User: What surface does this minibinder cover on its target, an RNA polymerase sigma-70 region 2 domain-containing protein from Sphingobacterium?

Target: MEGFYSETQAGAQDSVLIARIKKGDEEAFTIFYKRHFSKMYLAAVHLLKEEDMANDAVQELFMELWHRPERIDSTGNIKGYLYTVLRKALKKVLRLVLKKVSVKKLLPLH

Starting binder: MSKKEPDDYSEEDIEVILEVARERFDEILEEEKDPKVAEQLGKMVVEEVLKQVMSPNGYIDPELAERLNELREEYLKKVKKKFQ

This is the structural model for those sequences.
Amino acid sequence: MEGFYSETQAGAQDSVLIARIKKGDEEAFTIFYKRHFSKMYLAAVHLLKEEDMANDAVQELFMELWHRPERIDSTGNIKGYLYTVLRKALKKVLRLVLKKVSVKKLLPLH
Amino acid sequence: MSKKEPDDYSEEDIEVILEVARERFDEILEEEKDPKVAEQLGKMVVEEVLKQVMSPNGYIDPELAERLNELREEYLKKVKKKFQ
């Protein structure tokens, strides 16, 4: 029972977890990451059908949250905020992919 | 017919994809001096975007496909205009 209550306590409101994350609390970040990872990953795969690129976007999202916690908008719809950050990460990943389209790819014909 | 398929994108997601594609087109247009090269790279940009957004069964959101084609056509007009 006690171990499973820890799991239930780990389901604390996102607003509480975010407040702790903003104070540098690694444990709160781990709980938040585990709660949201699968849903963000599925959203990323929906947007970029290439699995490696989707993985990169999700990693970028959580790195941004950890390194810039003051930017986390906990006053409204946290899911909406997470999708906003995910879209920024997807733009970054997609830019890198499209940058590989260059003249050097046109010249393999010799 | 306003039915959406499960693999369709929201308007916001379509705009994100098109923004990145447009940025790449603009970079190519600025950097390239040969109109045939600019045209070929534009085709490759579209192909790469399609690779990233096409479902495994070959499905593509028809609104995204249409708007990407419009962006490609706009780009090709810019290439012709710059090198005329």
């Amino acid at each position: 029972m006690e171990g499973f209550y820890s799991e239930t306590q780990a389901g604390a409101q996102d607003s509480v977890l975010i407040a702790r994350i903003k104070k540098g609390d690694e444990e709160a970040f781990t709980i938040f990451y585990k709660r949201h990872f699968s849903k963000m990953y599925l959203a990323a795969v929906h947007l970029l059908k290439e699995e490696d690129m989707a993985n990169d976007a999700v990693q970028e999202l959580f790195m941004e949250l950890w390194h810039r916690p003051e930017r986390i908008d906990s006053t409204g719809n946290i899911k909406g905020y997470l999708y906003t950050v995910l879209r920024k990460a997807l733009k970054k990943v997609l830019r890198l992919v499209l940058k590989k389209v260059s003249v050097k790819k046109l010249l393999p014909l010799h | 017919m306003s039915k959406k398929e499960p693999d369709d994108y929201s308007e916001e997601d379509i705009e994100v994809i098109l923004e990145v594609a447009r940025e790449r087109f603009d970079e190519i247009l600025e950097e390239e001096k040969d109109p045939k090269v600019a045209e070929q790279l534009g085709k490759m940009v579209v192909e790469e975007v399609l690779k990233q957004v096409m479902s495994p069964n070959g499905y593509i959101d028809p609104e995204l496909a249409e708007r990407l084609n419009e962006l490609r056509e706009e780009y090709l007009k810019k290439v012709k205009k710059k090198f005329q």

Model: It covers a mostly helical strip of leucines and valines edged by basic side chains. All structures and outcomes here are computed, with no experimental support.

User: In round one, what about tryptophan in place of Val20 and arginine in place of Lys51?

Model: Val20 rests against target Lys91, Leu94 and Arg95; Lys51 grazes target Glu50. Predicted binding is greatly reduced, with no reliable placement. Tryptophan may be too bulky here.

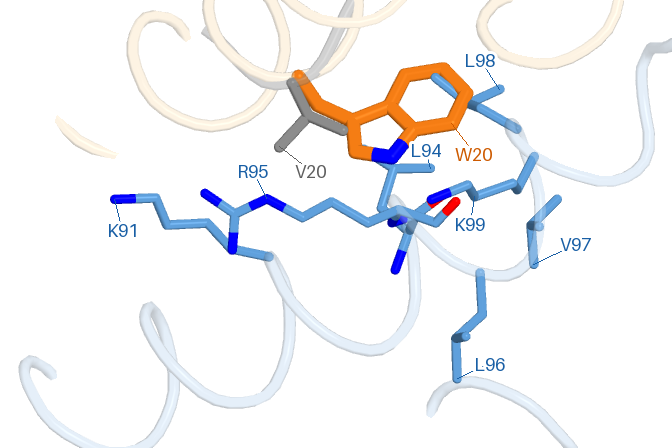
Tryptophan (orange) in place of Val20 (gray), near target Lys91, Leu94 and Arg95 (blue). Dashes in these pictures mark polar contacts in a single prediction; a bond that most other predictions lack is treated as absent in the text.

User: Asparagine in place of Glu19, and glutamate in place of Ala21?

Model: Glu19 forms a salt bridge with target Lys91; Ala21 brushes target Leu98. This scores far below the start, again without a dependable pose. Losing the bridge or putting charge beside leucine could explain it.

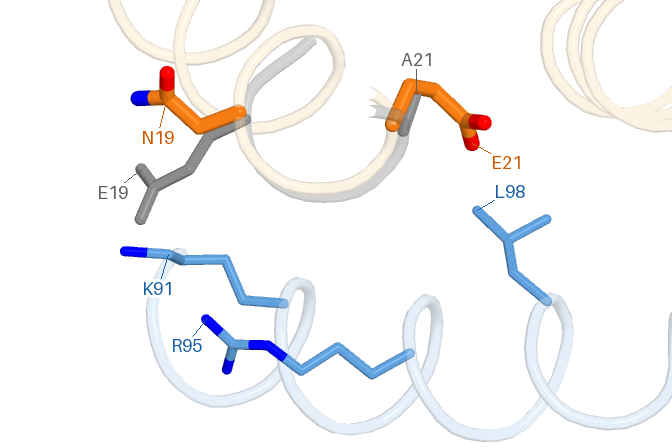
Asparagine and glutamate in place of Glu19 and Ala21, near target Lys91 and Leu98.

User: Methionine in place of Val53, and glutamate in place of Met54?

Model: Both old residues skim target Lys49, and Val53 also Leu47. The pair is predicted to bind better and becomes the running best. Binder Met53 reaches target Leu90, while Glu54 stays peripheral. Added hydrophobic contact may help, though neither replacement is isolated.

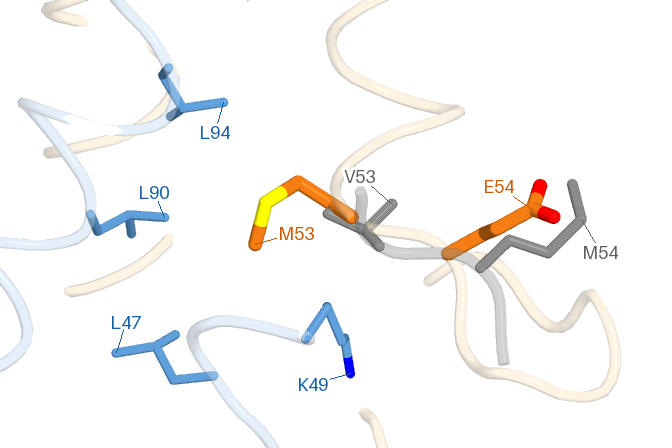
Methionine and glutamate in place of Val53 and Met54, near target Lys49 and Leu90.

User: Glutamine in place of Ser10, and glutamate in place of binder Met53?

Model: Ser10 grazes target Arg87; Met53 meets target Leu90. The result is a predicted loss. Gln10 hydrogen-bonds to Arg87, but Glu53 only skims the target's leucines, which probably suit a nonpolar neighbor.

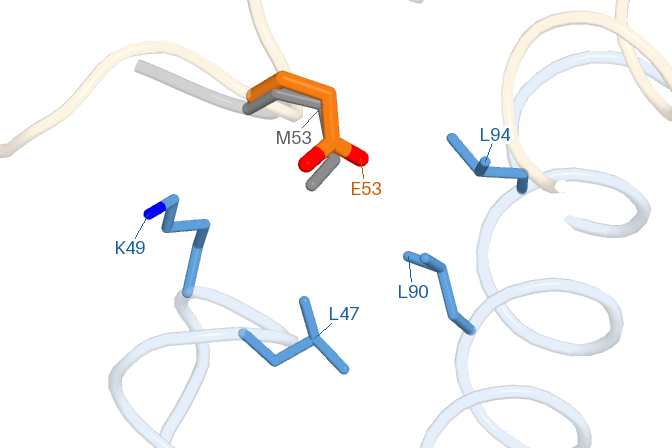
Glutamate in place of Met53, near target Leu47, Leu90 and Leu94.

User: Aspartate in place of Glu23, and alanine in place of Val45?

Model: Glu23 pairs with target Arg95; Val45 leans on target Leu98. Predicted binding is about unchanged, so neither is kept. The salt bridge disappears and Ala45 makes little contact, suggesting both interactions are dispensable.

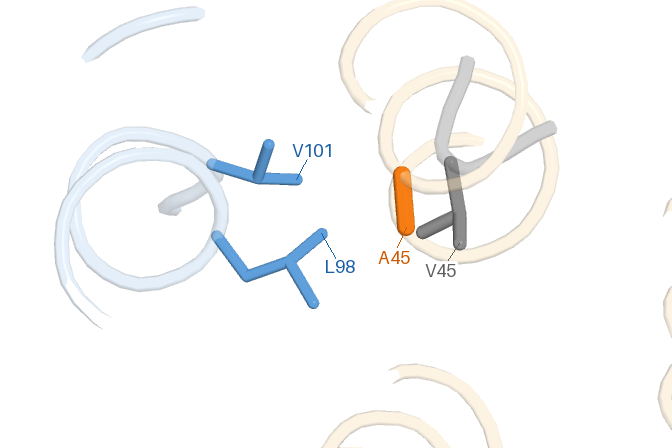
Alanine in place of Val45, near target Leu98 and Val101.

User: Lysine in place of Met44, and isoleucine in place of Val49?

Model: The old residues touch target Val101 and Leu98, respectively. This scores above the running best, and both carry forward. Those contacts persist, while binder Asp8 and Tyr9 regain hydrogen bonds to target His46 and Leu47. The binder may settle differently; the local contacts don't explain the gain.

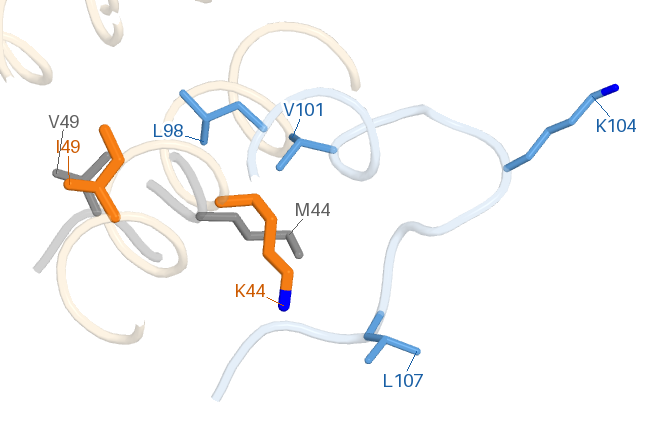
Lysine and isoleucine in place of Met44 and Val49, near target Leu98 and Val101.

User: Proline in place of Val20, and valine in place of Ala21?

Model: Val20 contacts target Lys91, Leu94 and Arg95; Ala21 hardly reaches target Leu98. Predicted binding is improved, and both are kept. Pro20 retains those partners, Val21 presses against Leu98, and binder Val16 and Ile17 shift onto target Leu47. Compact nonpolar residues seem to fit this stretch.

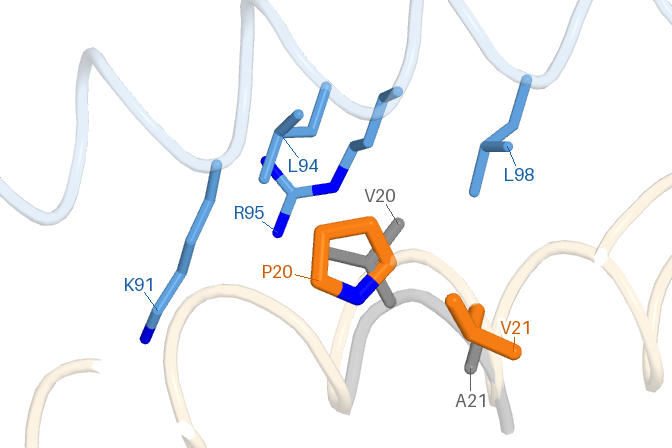
Proline and valine in place of Val20 and Ala21, near target Leu94 and Leu98.

User: Isoleucine in place of binder Met53, and phenylalanine in place of Tyr59?

Model: Met53 now rests on target Leu48; Tyr59 has no lasting target partner. The variant scores level with the running best, which stays. Ile53 brushes target Leu47 and Lys49, and Phe59 remains uninvolved, so methionine itself appears unnecessary.

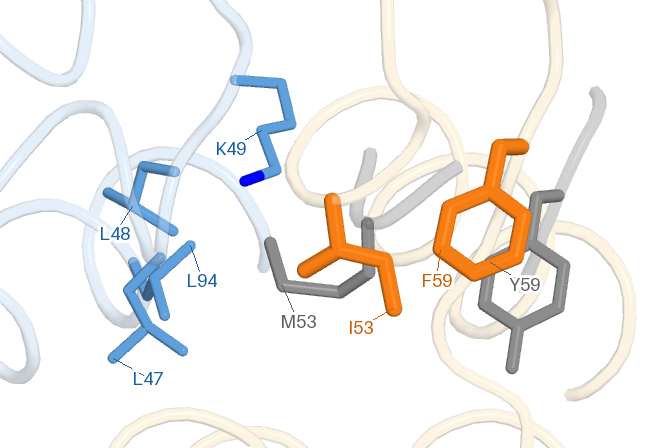
Isoleucine and phenylalanine in place of Met53 and Tyr59, with target Leu47, Leu48 and Lys49.

User: Serine in place of Val16, and proline in place of Glu23?

Model: Val16 nestles among target Leu47, Arg87 and Lys91; Glu23 bridges to target Arg95. This is predicted to bind worse. Ser16 loses Leu47, and Pro23 loses the bridge. Since aspartate gives up that bridge harmlessly, serine's polarity or proline straining the first helix is the likelier cause.

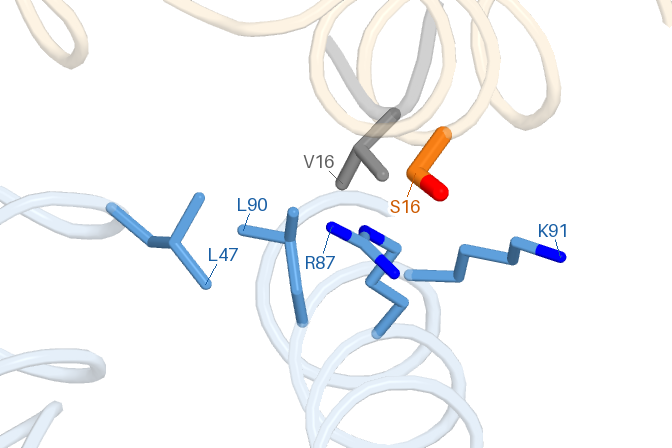
Serine in place of Val16, near target Leu47, Arg87 and Lys91.

User: Leucine in place of Asp8, and alanine in place of Leu41?

Model: Asp8 grazes target His46; Leu41 covers target Val101, Ser102 and Leu106. Predicted binding holds steady, and neither is adopted. Leu8 remains marginal and Ala41 touches target Val103, suggesting tolerant edges.

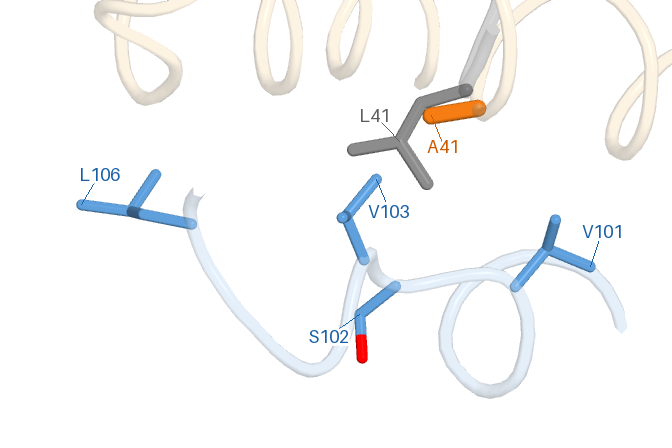
Alanine in place of Leu41, near target Val101, Val103 and Leu106.

User: Tyrosine in place of both Val16 and Ile49?

Model: Val16 touches target Leu47, Arg87 and Lys91; Ile49 meets target Leu98. A large predicted loss follows. Tyr49 adds target Leu94, but Tyr16 and binder Ile17 lose Leu47, and binder Val21 loses Leu98. The rings may wedge the surfaces apart.

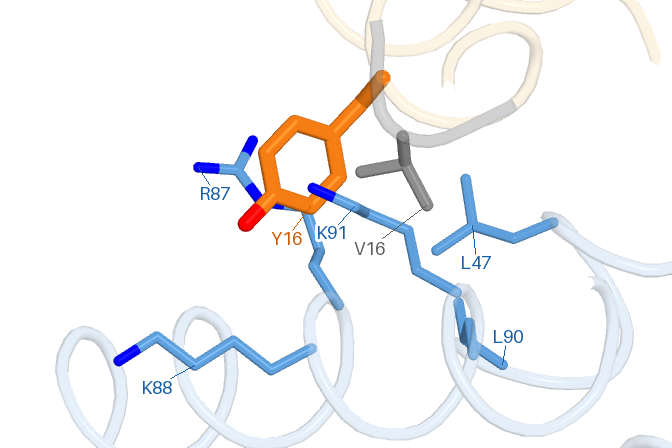
Tyrosine in place of Val16, near target Leu47, Arg87 and Lys91.

User: Glutamate in place of Asp13, and tyrosine in place of Lys44?

Model: Asp13 lies against target Leu47; Lys44 skims target Val101 and Leu106. Predicted binding is essentially unchanged, so the running best stands. Glu13 adds a hydrogen bond to target His46 and Tyr44 settles on Leu106, without evident benefit.

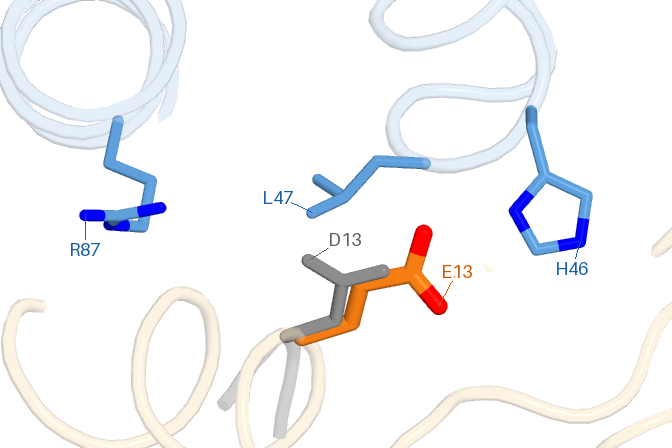
Glutamate in place of Asp13, near target His46 and Leu47.

User: Serine in place of Val45, and glutamine in place of Glu54?

Model: Val45 contacts target Leu98 and Val101; Glu54 brushes target Lys49. This round scores about the same and is set aside. Both new residues touch only lightly, and binder Arg24 loses its hydrogen bonds to the target backbone. The contacts don't explain that tolerance.

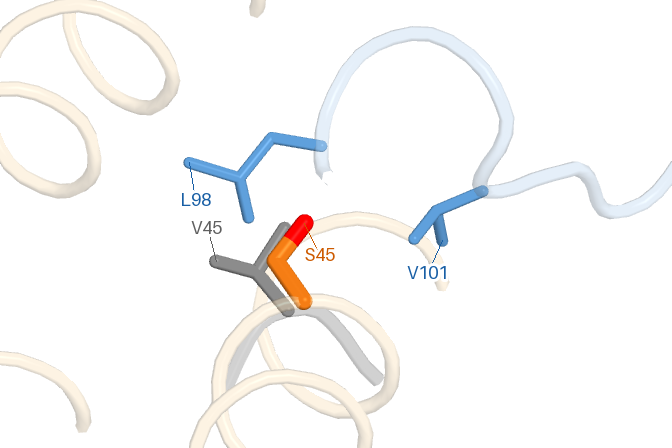
Serine in place of Val45, near target Leu98 and Val101.

User: Glutamate in place of Tyr9, and leucine in place of Glu12?

Model: Tyr9, in a loop, spans target His46, Leu47 and Lys49, hydrogen-bonding to Leu47's backbone; Glu12 pairs with target Arg87. Predicted binding is reduced. Glu9 merely grazes His46, while Leu12 finds a patch including target Tyr83, Leu86 and Leu90. That apparently cannot offset losing the ring and salt bridge.

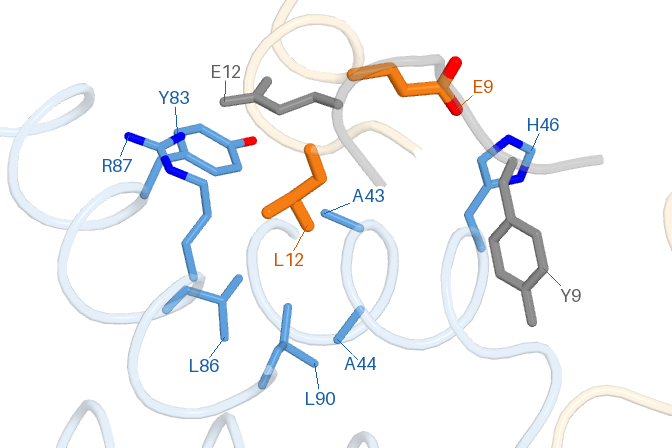
Glutamate and leucine in place of Tyr9 and Glu12, near target His46, Tyr83 and Arg87.

User: Methionine in place of both Leu41 and Ile49?

Model: Leu41 covers target Val101, Ser102 and Leu106; Ile49 touches target Leu98. There is no clear predicted change, and neither is retained. Met41 adds target Val103 and Met49 target Leu94, so flexible nonpolar chains seem acceptable.

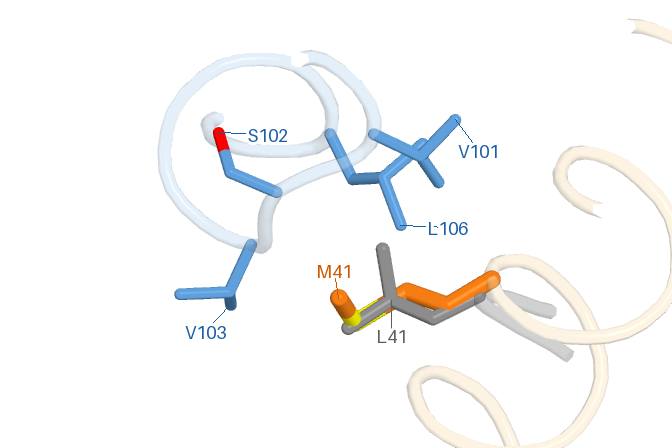
Methionine in place of Leu41, near target Val101, Val103 and Leu106.

User: Valine in place of Gln40, and glutamine in place of Glu54?

Model: Gln40 rests on target Leu106; Glu54 skims target Lys49. This scores alongside the running best without displacing it. Both new residues make only faint contact, suggesting these positions contribute little.

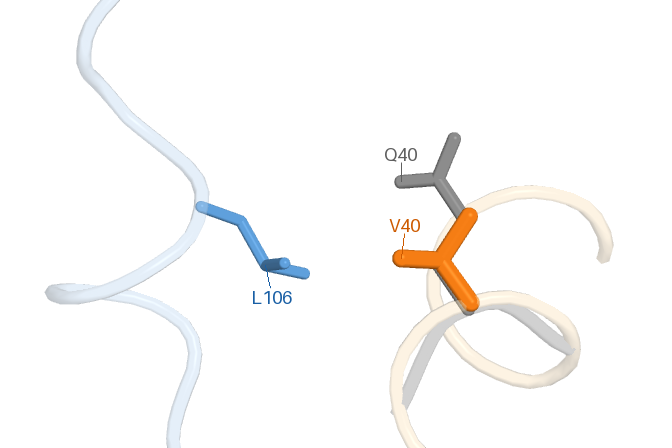
Valine in place of Gln40, near target Leu106.

User: Which design is best overall?

Model: The round seven design, predicted to bind far better than the start, has a confidently modelled interface. It carries Pro20, Val21, Lys44, Ile49, Met53 and Glu54.

Final binder: MSKKEPDDYSEEDIEVILEPVRERFDEILEEEKDPKVAEQLGKKVVEEILKQMESPNGYIDPELAERLNELREEYLKKVKKKFQ

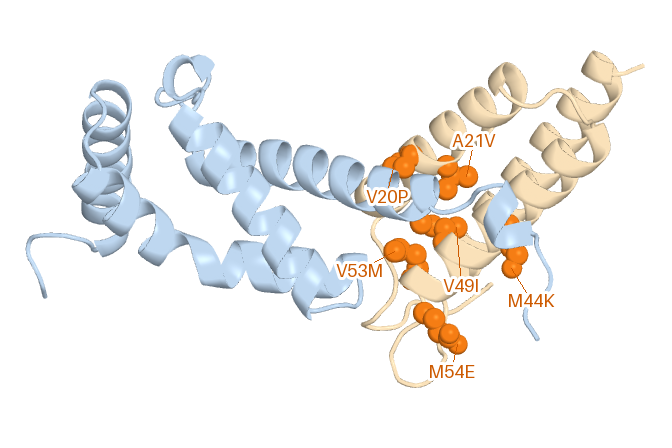
The final complex, target pale blue and binder pale orange, with replaced side chains as orange spheres.

User: What does this target want from a binder?

Model: The predictions favor compact nonpolar residues at binder positions 16, 20 and 21, against target Leu47, Leu94 and Leu98, with isoleucine or methionine at binder positions 49 and 53. They also favor keeping binder Tyr9 against target Leu47, and acidic Glu12 and Glu19 facing target Arg87, Lys91 and Arg95. Binder positions 40, 41 and 45 appear forgiving.

Because replacements come in pairs, individual blame is uncertain. Still, the predictions argue against large rings at binder positions 16 and 20, negative charge at 9, 21 and 53, and serine at 16 together with proline at 23.